An antibody Fv against a bacterial four helix bundle protein

We start with an antibody Fv that lies across the helices of a bacterial four helix bundle protein, with both VH and VL in contact. The structures and effects we discuss are a model's predictions, plausible but untested by experiment.

Here is the target: MAKIASHKELAVWNNAMDAAMKIFEMTKSFPVEEKYSMVDQMRRSSRSVAANLAEAWRRRRYEAAFTAKLNDAEAEATEVQTWIELAFRCGYVDQNAAAELDQAYEHIIGQIVTMIRQPEKWTVGDRTGGKG

And here is the starting design: VH: EVQLQESGPSLVKPSQTLSLTCSVTGDSIEFRIWSWIRKFPGNKLEYMGYINYGGDTLYHPSLKSRISITRDTSKNQHYLQLSSVTTEDTATYYCANIQEGYWGEGTLVTVSA VL: DIVLTQSPATLSVTPGDSVSLSCRASQSVDEELHWYQQKSHESPRLLIKYASKLMSGIPSRFSGSGSGTDFTLSINSVETEDFGMYFCQQVDVFPLTFGGGTKLEIK

Predicted complex (target, then binder):
């Protein structure tokens, strides 16, 4: 089995990056009064999913650190789903666009949950102690 | 509607560089991951690699020394180059976005003396 | 690389038959598996993503099941338009990989 050399080889990270770019594009059309509120929050949380996944990858030598960053990524993905629903209810996005992005984040959450439940698939056995 | 179209020479000589263009309409290429896949005679499919929103690439390890995927966002195109080709590189080449299931029509490239 | 083994290599059926196509992965890919149909001289058409999610516009006679290492594409009451090649693809870890295909042909 080929050894994964970079977080960029993880499908979940690529899915999170793609979804974040869809959020970026979608929020360009939101009303200007949302620029420093809903737009800012949606872009922050969507980008944080990918960032936390990359960080989890780099912390994979310590299962607890790996799992903690995955929990953070899951929480941010759930936050994005909340913002997508609010954007739909505010009339900023149509039903099909909202459903597509919600399903994308639901899939990402499923990937993260599976990684948390089977950390041995992703973690390495060499431990040298904790570090920040 | 998103559409992908491959273009380039259908015949390439051994040791030359195969060069293909994927033209995308209906979406901006800078916001998605774009892949190249080839189908050999005998129906074997091989994932070759991708270019992402930031211009970063990831290549199949067996092709890493010969492959280059690039893009021009102003033309909404991305490109495949495969150097030092042999007859074993004869295949139908597709550009695709895997997550959404968008595939080009494919272009057959024959490598022959 | 994750190897996907499809069976049978060829399946000969009469329109109206129901069939199941198998894809087996060399290691778990969870639900990260896609199914494609490819007819002669056409590009692959995504039928099912993530093992069981039917794509919009695909007839409901198609369904997918499985997780981990064993996956099945089912076609209930095959129609003449369904003949062609079927491929599975794992989308869990790069490089993404495809199965060798199953040819569905008229008996």
């Amino acid at each position: 089995m080929a050894k994964i050399a970079s977080h960029k080889e993880l499908a979940v990270w690529n899915n999170a990056m793609d979804a974040a770019m869809k959020i970026f594009e979608m929020t360009k059309s939101f009303p200007v009064e949302e620029k420093y509120s809903m737009v800012d929050q949606m872009r922050r949380s969507s980008r944080s999913v990918a960032a936390n996944l990359a960080e989890a990858w780099r912390r994979r030598r310590y299962e607890a650190a790996f799992t903690a960053k995955l929990n953070d990524a899951e929480a941010e993905a759930t936050e994005v789903q909340t913002w997508i629903e609010l954007a739909f209810r505010c009339g900023y996005v149509d039903q099909n666009a909202a459903a597509e992005l919600d399903q994308a984040y639901e899939h990402i959450i499923g990937q993260i949950v599976t990684m948390i439940r089977q950390p041995e698939k992703w973690t390495v056995g060499d431990r040298t102690g904790g570090k920040g | 509607e998103v559409q992908l179209q491959e273009s380039g020479p259908s015949l390439v000589k051994p040791s030359q560089t195969l060069s293909l263009t994927c033209s995308v309409t209906g979406d901006s290429i800078e916001f998605r991951i774009w892949s190249w896949i080839r189908k050999f005679p005998g129906n074997k499919l091989e994932y070759m690699g991708y270019i992402n929103y930031g211009g970063d690439t990831l290549y199949h390890p067996s092709l890493k020394s010969r492959i280059s995927i690039t893009r021009d966002t102003s033309k909404n195109q991305h490109y495949l180059q495969l150097s030092s080709v042999t007859t074993e590189d004869t295949a139908t080449y597709y550009c695709a976005n895997i997550q959404e299931g968008y595939w080009g029509e494919g272009t057959l490239v024959t490598v022959s003396a | 690389d994750i190897v996907l083994t499809q069976s049978p290599a060829t399946l000969s059926v009469t329109p109206g038959d129901s069939v199941s196509l198998s894809c087996r992965a060399s290691q778990s890919v969870d639900e990260e598996l896609h199914w494609y149909q490819q007819k002669s001289h056409e590009s692959p058409r995504l039928l099912i993503k993530y093992a069981s999610k039917l794509m919009s516009g695909i007839p409901s006679r198609f369904s997918g099941s499985g997780s981990g290492t064993d996956f099945t594409l089912s076609i209930n009451s095959v129609e003449t338009e369904d003949f062609g090649m079927y491929f599975c693809q794992q989308v869990d870890v790069f490089p993404l990989t495809f199965g060798g295909g199953t040819k569905l042909e008229i008996k």

Numbering is sequential along each chain. VH covers the early part of the target, setting Phe31 and Tyr53 against a hydrophobic patch around target Met21 and forming salt bridges with target Lys8 and Lys22. VL reaches the later stretch, from target Gln103 to Trp122, while its third loop makes backbone hydrogen bonds with target Glu9 and Ala11. We compare each mutant with the parent, meaning the best design so far.

We begin with VH Asp56Lys/Glu100Ser. Asp56 pairs with target Lys8, and VH Glu100 pairs with target Lys22 while sitting near the target's Asp18 and its own Glu100. The predicted effect on binding is a large reduction. The model cannot place this mutant reliably, but both salt bridges are presumably gone, and the new lysine may repel Lys8.

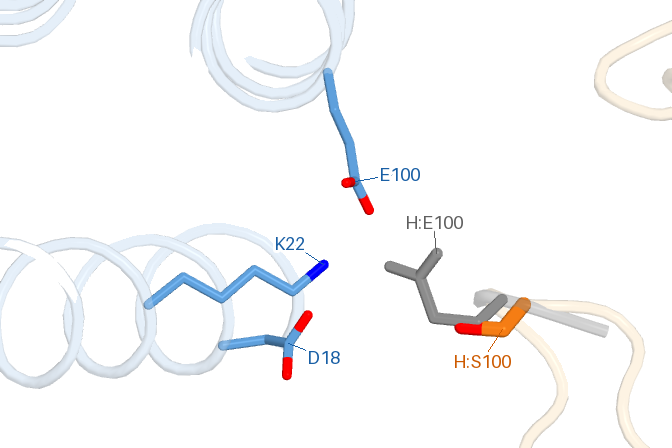
VH Glu100Ser is shown near target Asp18, Lys22 and Glu100, with the old side chain gray, the new one orange and target residues blue. These views use one predicted model apiece and draw its polar contacts as dashes; the text follows the consensus of the predictions, so the two can differ.

Now take VH Ile33Ala/Glu100Ser, which combines the same serine with shortening a residue that rests on target Asn14. With these mutations, the hold on the target is expected to loosen. Again no dependable structure emerges. Lost packing, the lost salt bridge or both could be responsible.

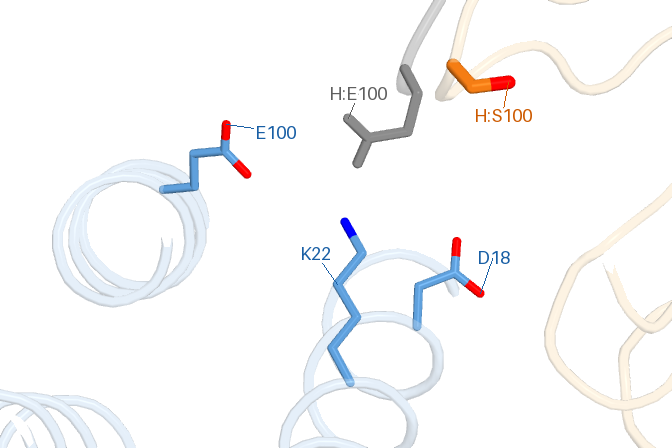
VH Glu100Ser appears with target Asp18, Lys22 and Glu100.

In VH Tyr53His/VL Phe94Tyr we exchange two rings. Tyr53 lies on target Met17 and Met21, and Phe94 on target Glu9, Ala11 and Asn14. Carrying both mutations, the binder forms a far stronger predicted interaction, and this becomes the parent. His53 keeps the methionine contacts and adds packing and a hydrogen bond with target Asp18, while Tyr94 retains the backbone bond to Glu9. Histidine plausibly suits the border between greasy and charged surface, though we cannot divide the credit.

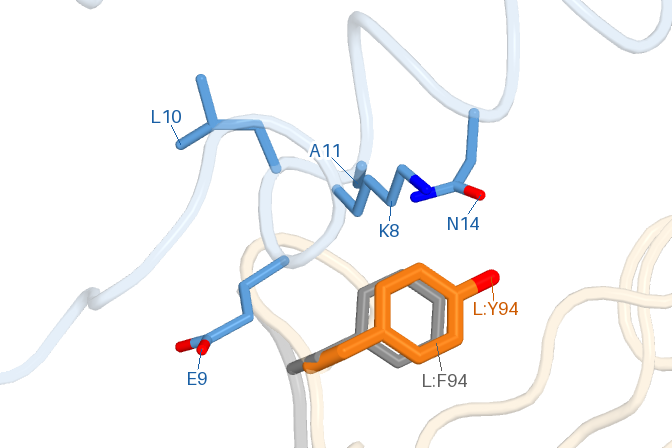
VL Phe94Tyr is shown beside target Lys8 through Ala11 and Asn14.

VH Arg32Gln removes a positive charge close to target Lys22. Judged against the parent, the computed effect is a reduction in binding. Glutamine only grazes target Asp18, and VH His53 loses its hydrogen bond there. Perhaps arginine supports the arrangement around this acid, which outweighs any repulsion from the lysine.

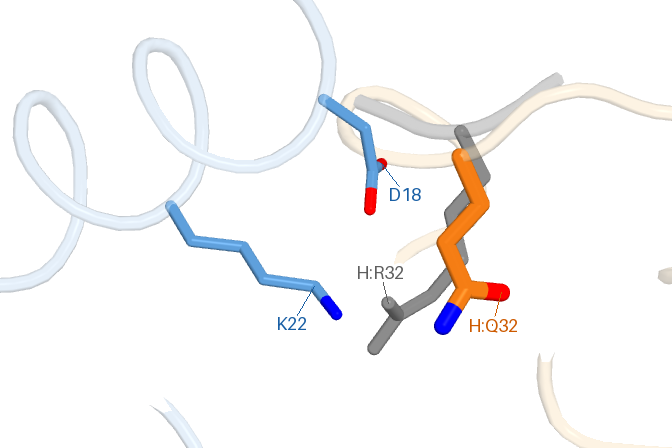
VH Arg32Gln is shown with target Asp18 and Lys22.

Next comes VH Ile33Val/VL Glu32Gln. Ile33 touches target Asn14, and Glu32 hydrogen bonds to target His107 and Gln111. With this pair present, the modelled hold loosens greatly, and no clear binding position emerges. A neutral amide may be a poorer partner for those residues than a carboxylate, although the shorter valine could also contribute.

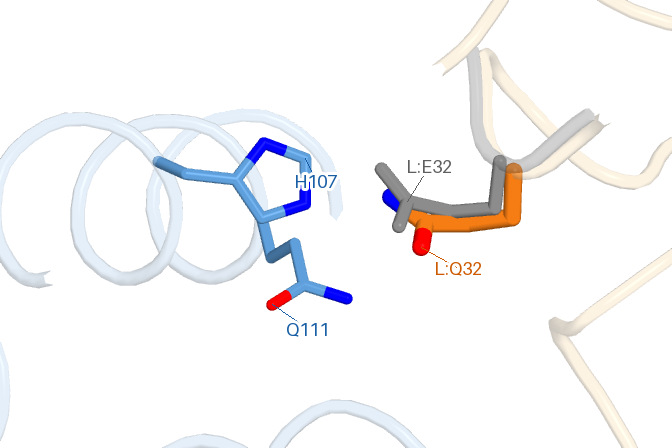
VL Glu32Gln is laid onto the parent's pose beside target His107 and Gln111.

VL Tyr50Leu replaces a ring that leans on target His107. This mutant's predicted interaction is weaker than the parent's. Leucine still reaches the histidine, but across the interface VH His53 loses its bond to target Asp18. A flat ring may seat the binder better than a branched chain.

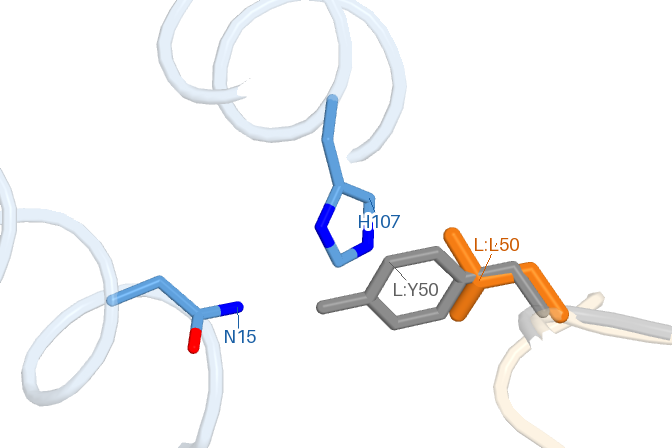
VL Tyr50Leu appears with target Asn15 and His107.

VH Glu100Asp/VL Glu32Ser shortens two glutamates, the first paired with target Lys22, the second bonded to target His107 and Gln111. The effect is a large drop in predicted binding. We have no trustworthy structure to inspect, but the shorter side chains may fail to reach their partners.

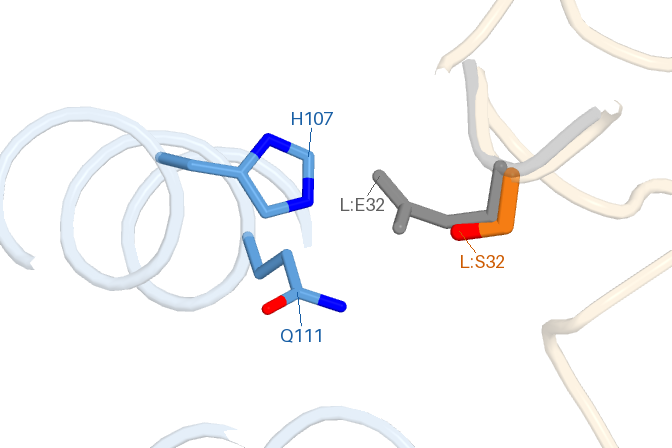
VL Glu32Ser is laid onto the parent's pose beside target His107 and Gln111.

Consider VH Leu58Val/VL Val93Ala. Leu58 rests against target Glu9, and Val93 against target Ile4 and Trp122. With both trimmed, the grip is predicted to slacken. Val58 still meets Glu9, but Ala93 has no lasting contact, VL Asp92 loses its backbone bond to target Ala11, and VL Asp30 leaves target Thr114. The valine at VL 93 may help brace its loop against the target.

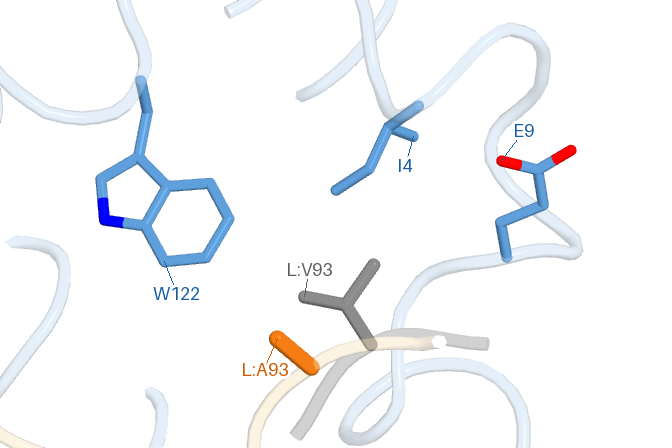
VL Val93Ala is shown with target Ile4, Glu9 and Trp122.

VL Glu31Gln/Tyr94Lys changes a glutamate that just brushes target Thr114 and the ring lying on target Glu9 and Asn14. The resulting interaction is computed to be far weaker than the parent's, and the model settles on no reliable arrangement. Lysine might seem a good partner for Glu9, but losing the ring probably costs more. We cannot exclude a part for Gln31.

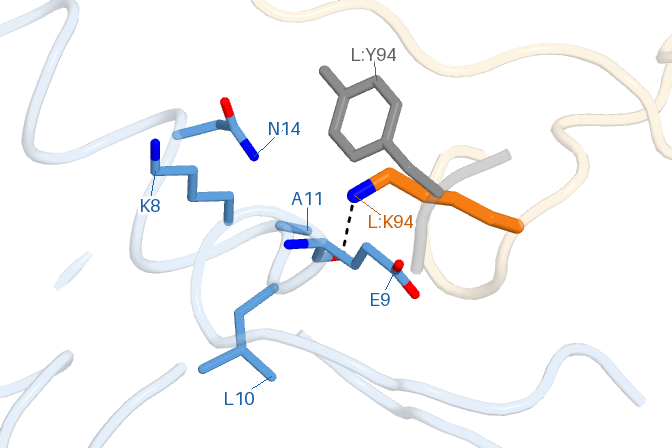
VL Tyr94Lys appears beside target Lys8 through Ala11 and Asn14.

VL Asp30Glu lengthens an acid that touches target Thr114 and pairs with target Lys121. The predicted effect is reduced binding. Both contacts survive, yet VL Val93 comes away from target Trp122. Accommodating the extra methylene may shift the neighboring loop.

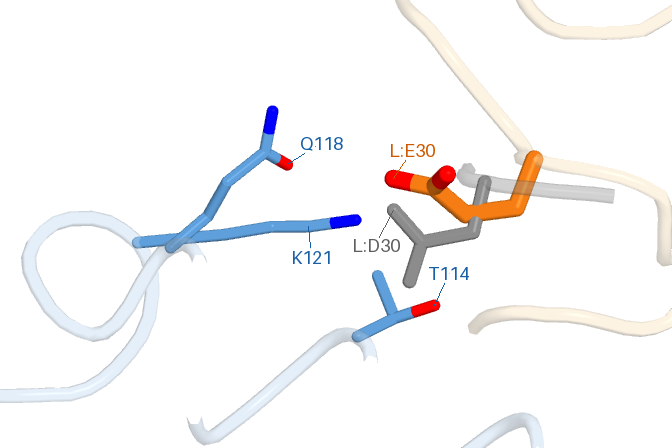
VL Asp30Glu is shown with target Thr114, Gln118 and Lys121.

We turn to VH Phe31Leu/Ile33Leu. Phe31 covers target Met21, Phe24 and Glu25, and Ile33 meets target Asn14. With the two leucines, the hold is expected to tighten, and we carry both forward in a new parent. Leu31 touches Met21 and Glu25 but gives up Phe24, while Leu33 stays on Asn14. The contacts alone do not explain the gain.

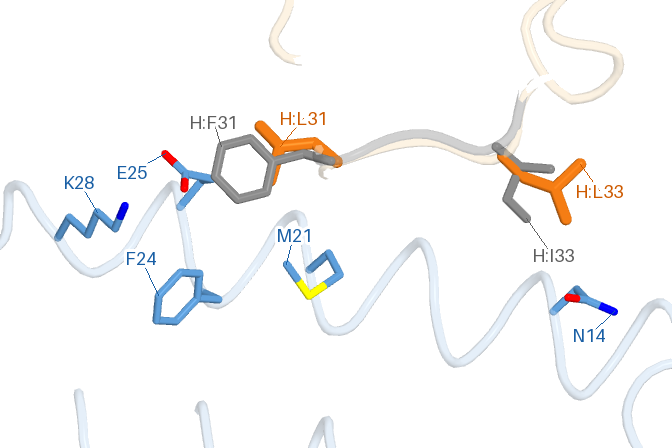
VH Phe31Leu/Ile33Leu appears with target Asn14, Met21, Phe24, Glu25 and Lys28.

VL Tyr50Phe/Val93Phe takes the hydroxyl off the ring at target His107 and enlarges the residue at target Ile4 and Trp122. This binder's modelled interaction is weaker than the parent's. Phe50 stays on His107, but Phe93 keeps only Ile4, and VL Ser28 loses its backbone bond to target Lys121. A ring may be too bulky at 93, though the missing hydroxyl could matter too.

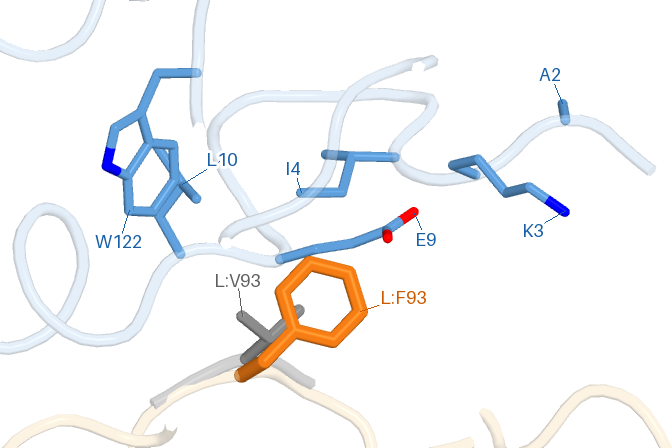
VL Val93Phe is shown with target Ala2 through Ile4, Glu9, Leu10 and Trp122.

VH Arg32Pro/VL Tyr94Phe replaces the arginine near target Lys22 and restores the original ring against target Glu9, Ala11 and Asn14. The computed effect is a large loss of binding. Phe94 keeps most of tyrosine's contacts, and Pro32 meets target Asp18 and Met21. However, VH Leu31 leaves target Glu25, and VH His53 loses both target Met17 and its bond to Asp18. Proline may be reshaping this region, but its effect is not isolated.

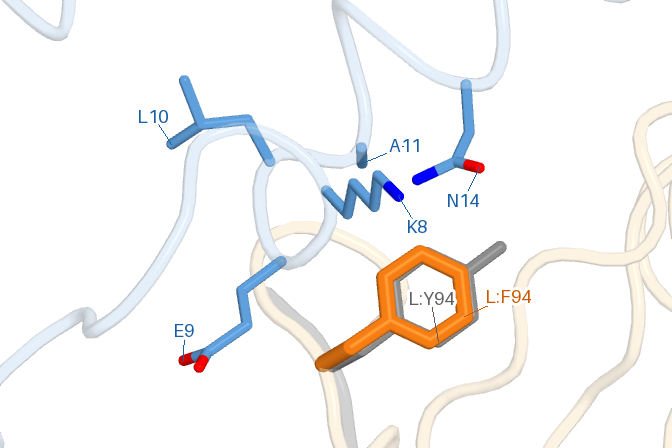
VL Tyr94Phe appears beside target Lys8 through Ala11 and Asn14.

VL Asp92Ile changes a residue with a salt bridge to target Lys121 and a backbone bond to target Ala11. Provided isoleucine is present, the predicted hold tightens, and this mutant becomes the parent. The backbone bond remains, and the side chain now lies against target Trp122. Covering the tryptophan is probably worth more than the salt bridge, especially as VL Asp30 still pairs with Lys121.

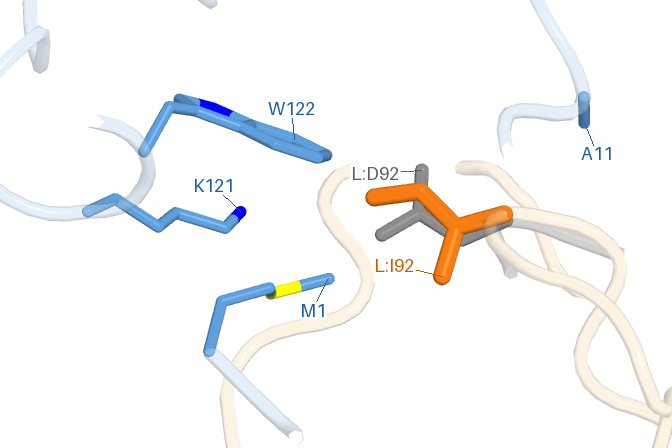
VL Asp92Ile is shown with target Met1, Ala11, Lys121 and Trp122.

In VL Ser28Asp/Tyr50Ser, the old serine hydrogen bonds to target Lys121, and the old tyrosine rests on target His107. Carrying these mutations, the binder is expected to interact more weakly than the parent. Asp28 makes a salt bridge with Lys121, while Ser50 scarcely reaches His107. Another acid at an already paired lysine may not repay the loss of the ring.

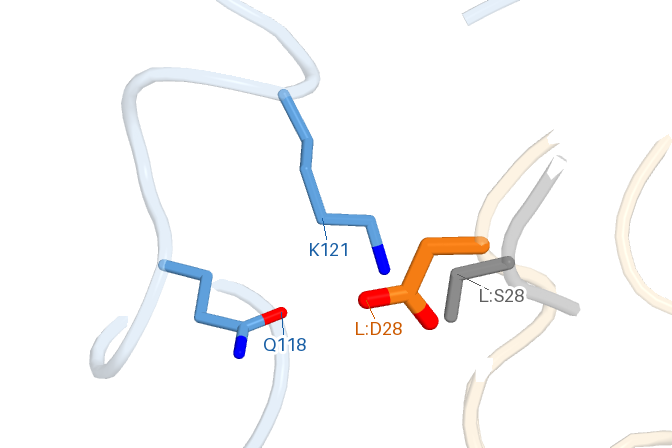
VL Ser28Asp appears with target Gln118 and Lys121.

VL Glu32Tyr/Tyr94Asn alters the partner of target His107 and Gln111 together with the ring on target Glu9, Ala11 and Asn14. The effect is a steep fall in predicted binding, with no convincing placement on the target. Tyrosine may crowd the polar site, and asparagine may cover too little surface.

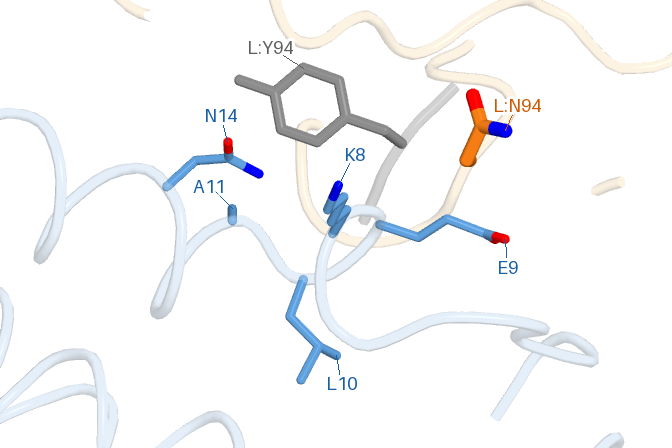
VL Tyr94Asn is laid onto the parent's pose beside target Lys8 through Ala11 and Asn14.

VH Arg32Met/Leu58Phe swaps the arginine near target Lys22 and the leucine on target Glu9. With these in place, the computed hold loosens sharply. Phe58 still meets Glu9, but Met32 finds no stable partner, and VH His53 loses target Met17 and Asp18. This again suggests a supporting role for arginine, although the larger ring may share the blame.

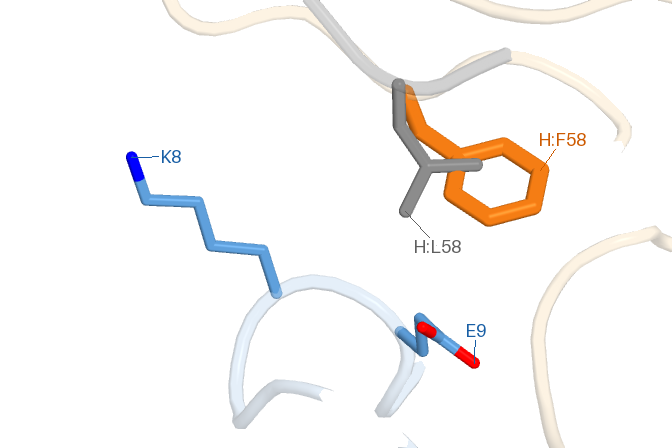
VH Leu58Phe is shown with target Lys8 and Glu9.

Our best design therefore carries VH Phe31Leu/Ile33Leu/Tyr53His and VL Asp92Ile/Phe94Tyr. Its interface is modelled with confidence, and its predicted binding is far better than that of the starting design.

Here is its sequence: VH: EVQLQESGPSLVKPSQTLSLTCSVTGDSIELRLWSWIRKFPGNKLEYMGYINHGGDTLYHPSLKSRISITRDTSKNQHYLQLSSVTTEDTATYYCANIQEGYWGEGTLVTVSA VL: DIVLTQSPATLSVTPGDSVSLSCRASQSVDEELHWYQQKSHESPRLLIKYASKLMSGIPSRFSGSGSGTDFTLSINSVETEDFGMYFCQQVIVYPLTFGGGTKLEIK

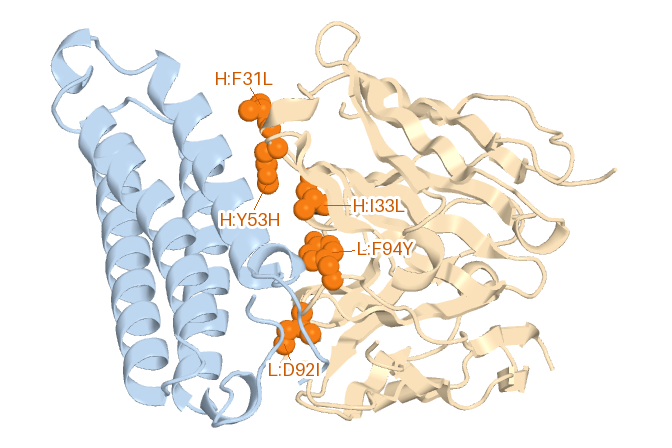
The whole final complex shows the target in pale blue and the binder in pale orange, with side chains that differ from the start as orange spheres.

So what does this target want? In VH, the predictions favor histidine at 53, where the target's methionines meet Asp18, together with leucines at 31, 33 and 58. They favor keeping Asp56 and Glu100 opposite target Lys8 and Lys22. They also favor VH Arg32 despite its positive neighbor, since every mutant that replaces it loses the histidine's hydrogen bond.

In VL, they favor a third loop bonded to the target's backbone, with Ile92 and Val93 against target Trp122 and an aromatic residue, here tyrosine, at 94. Around that loop they prefer a short acid at 30 for target Lys121, glutamate at 32 for target His107 and Gln111, and tyrosine at 50 over His107.

Many of these preferences come from paired mutations, so the clearest evidence is at VH 32 and VL 30, 50 and 92. With that caution, the predictions argue against removing or resizing the acids just named, giving up the rings at VL 50 and 94, or changing the bulk at VL 93. They do favor trading a salt bridge for hydrophobic packing at VL 92, where the target's lysine already has another partner.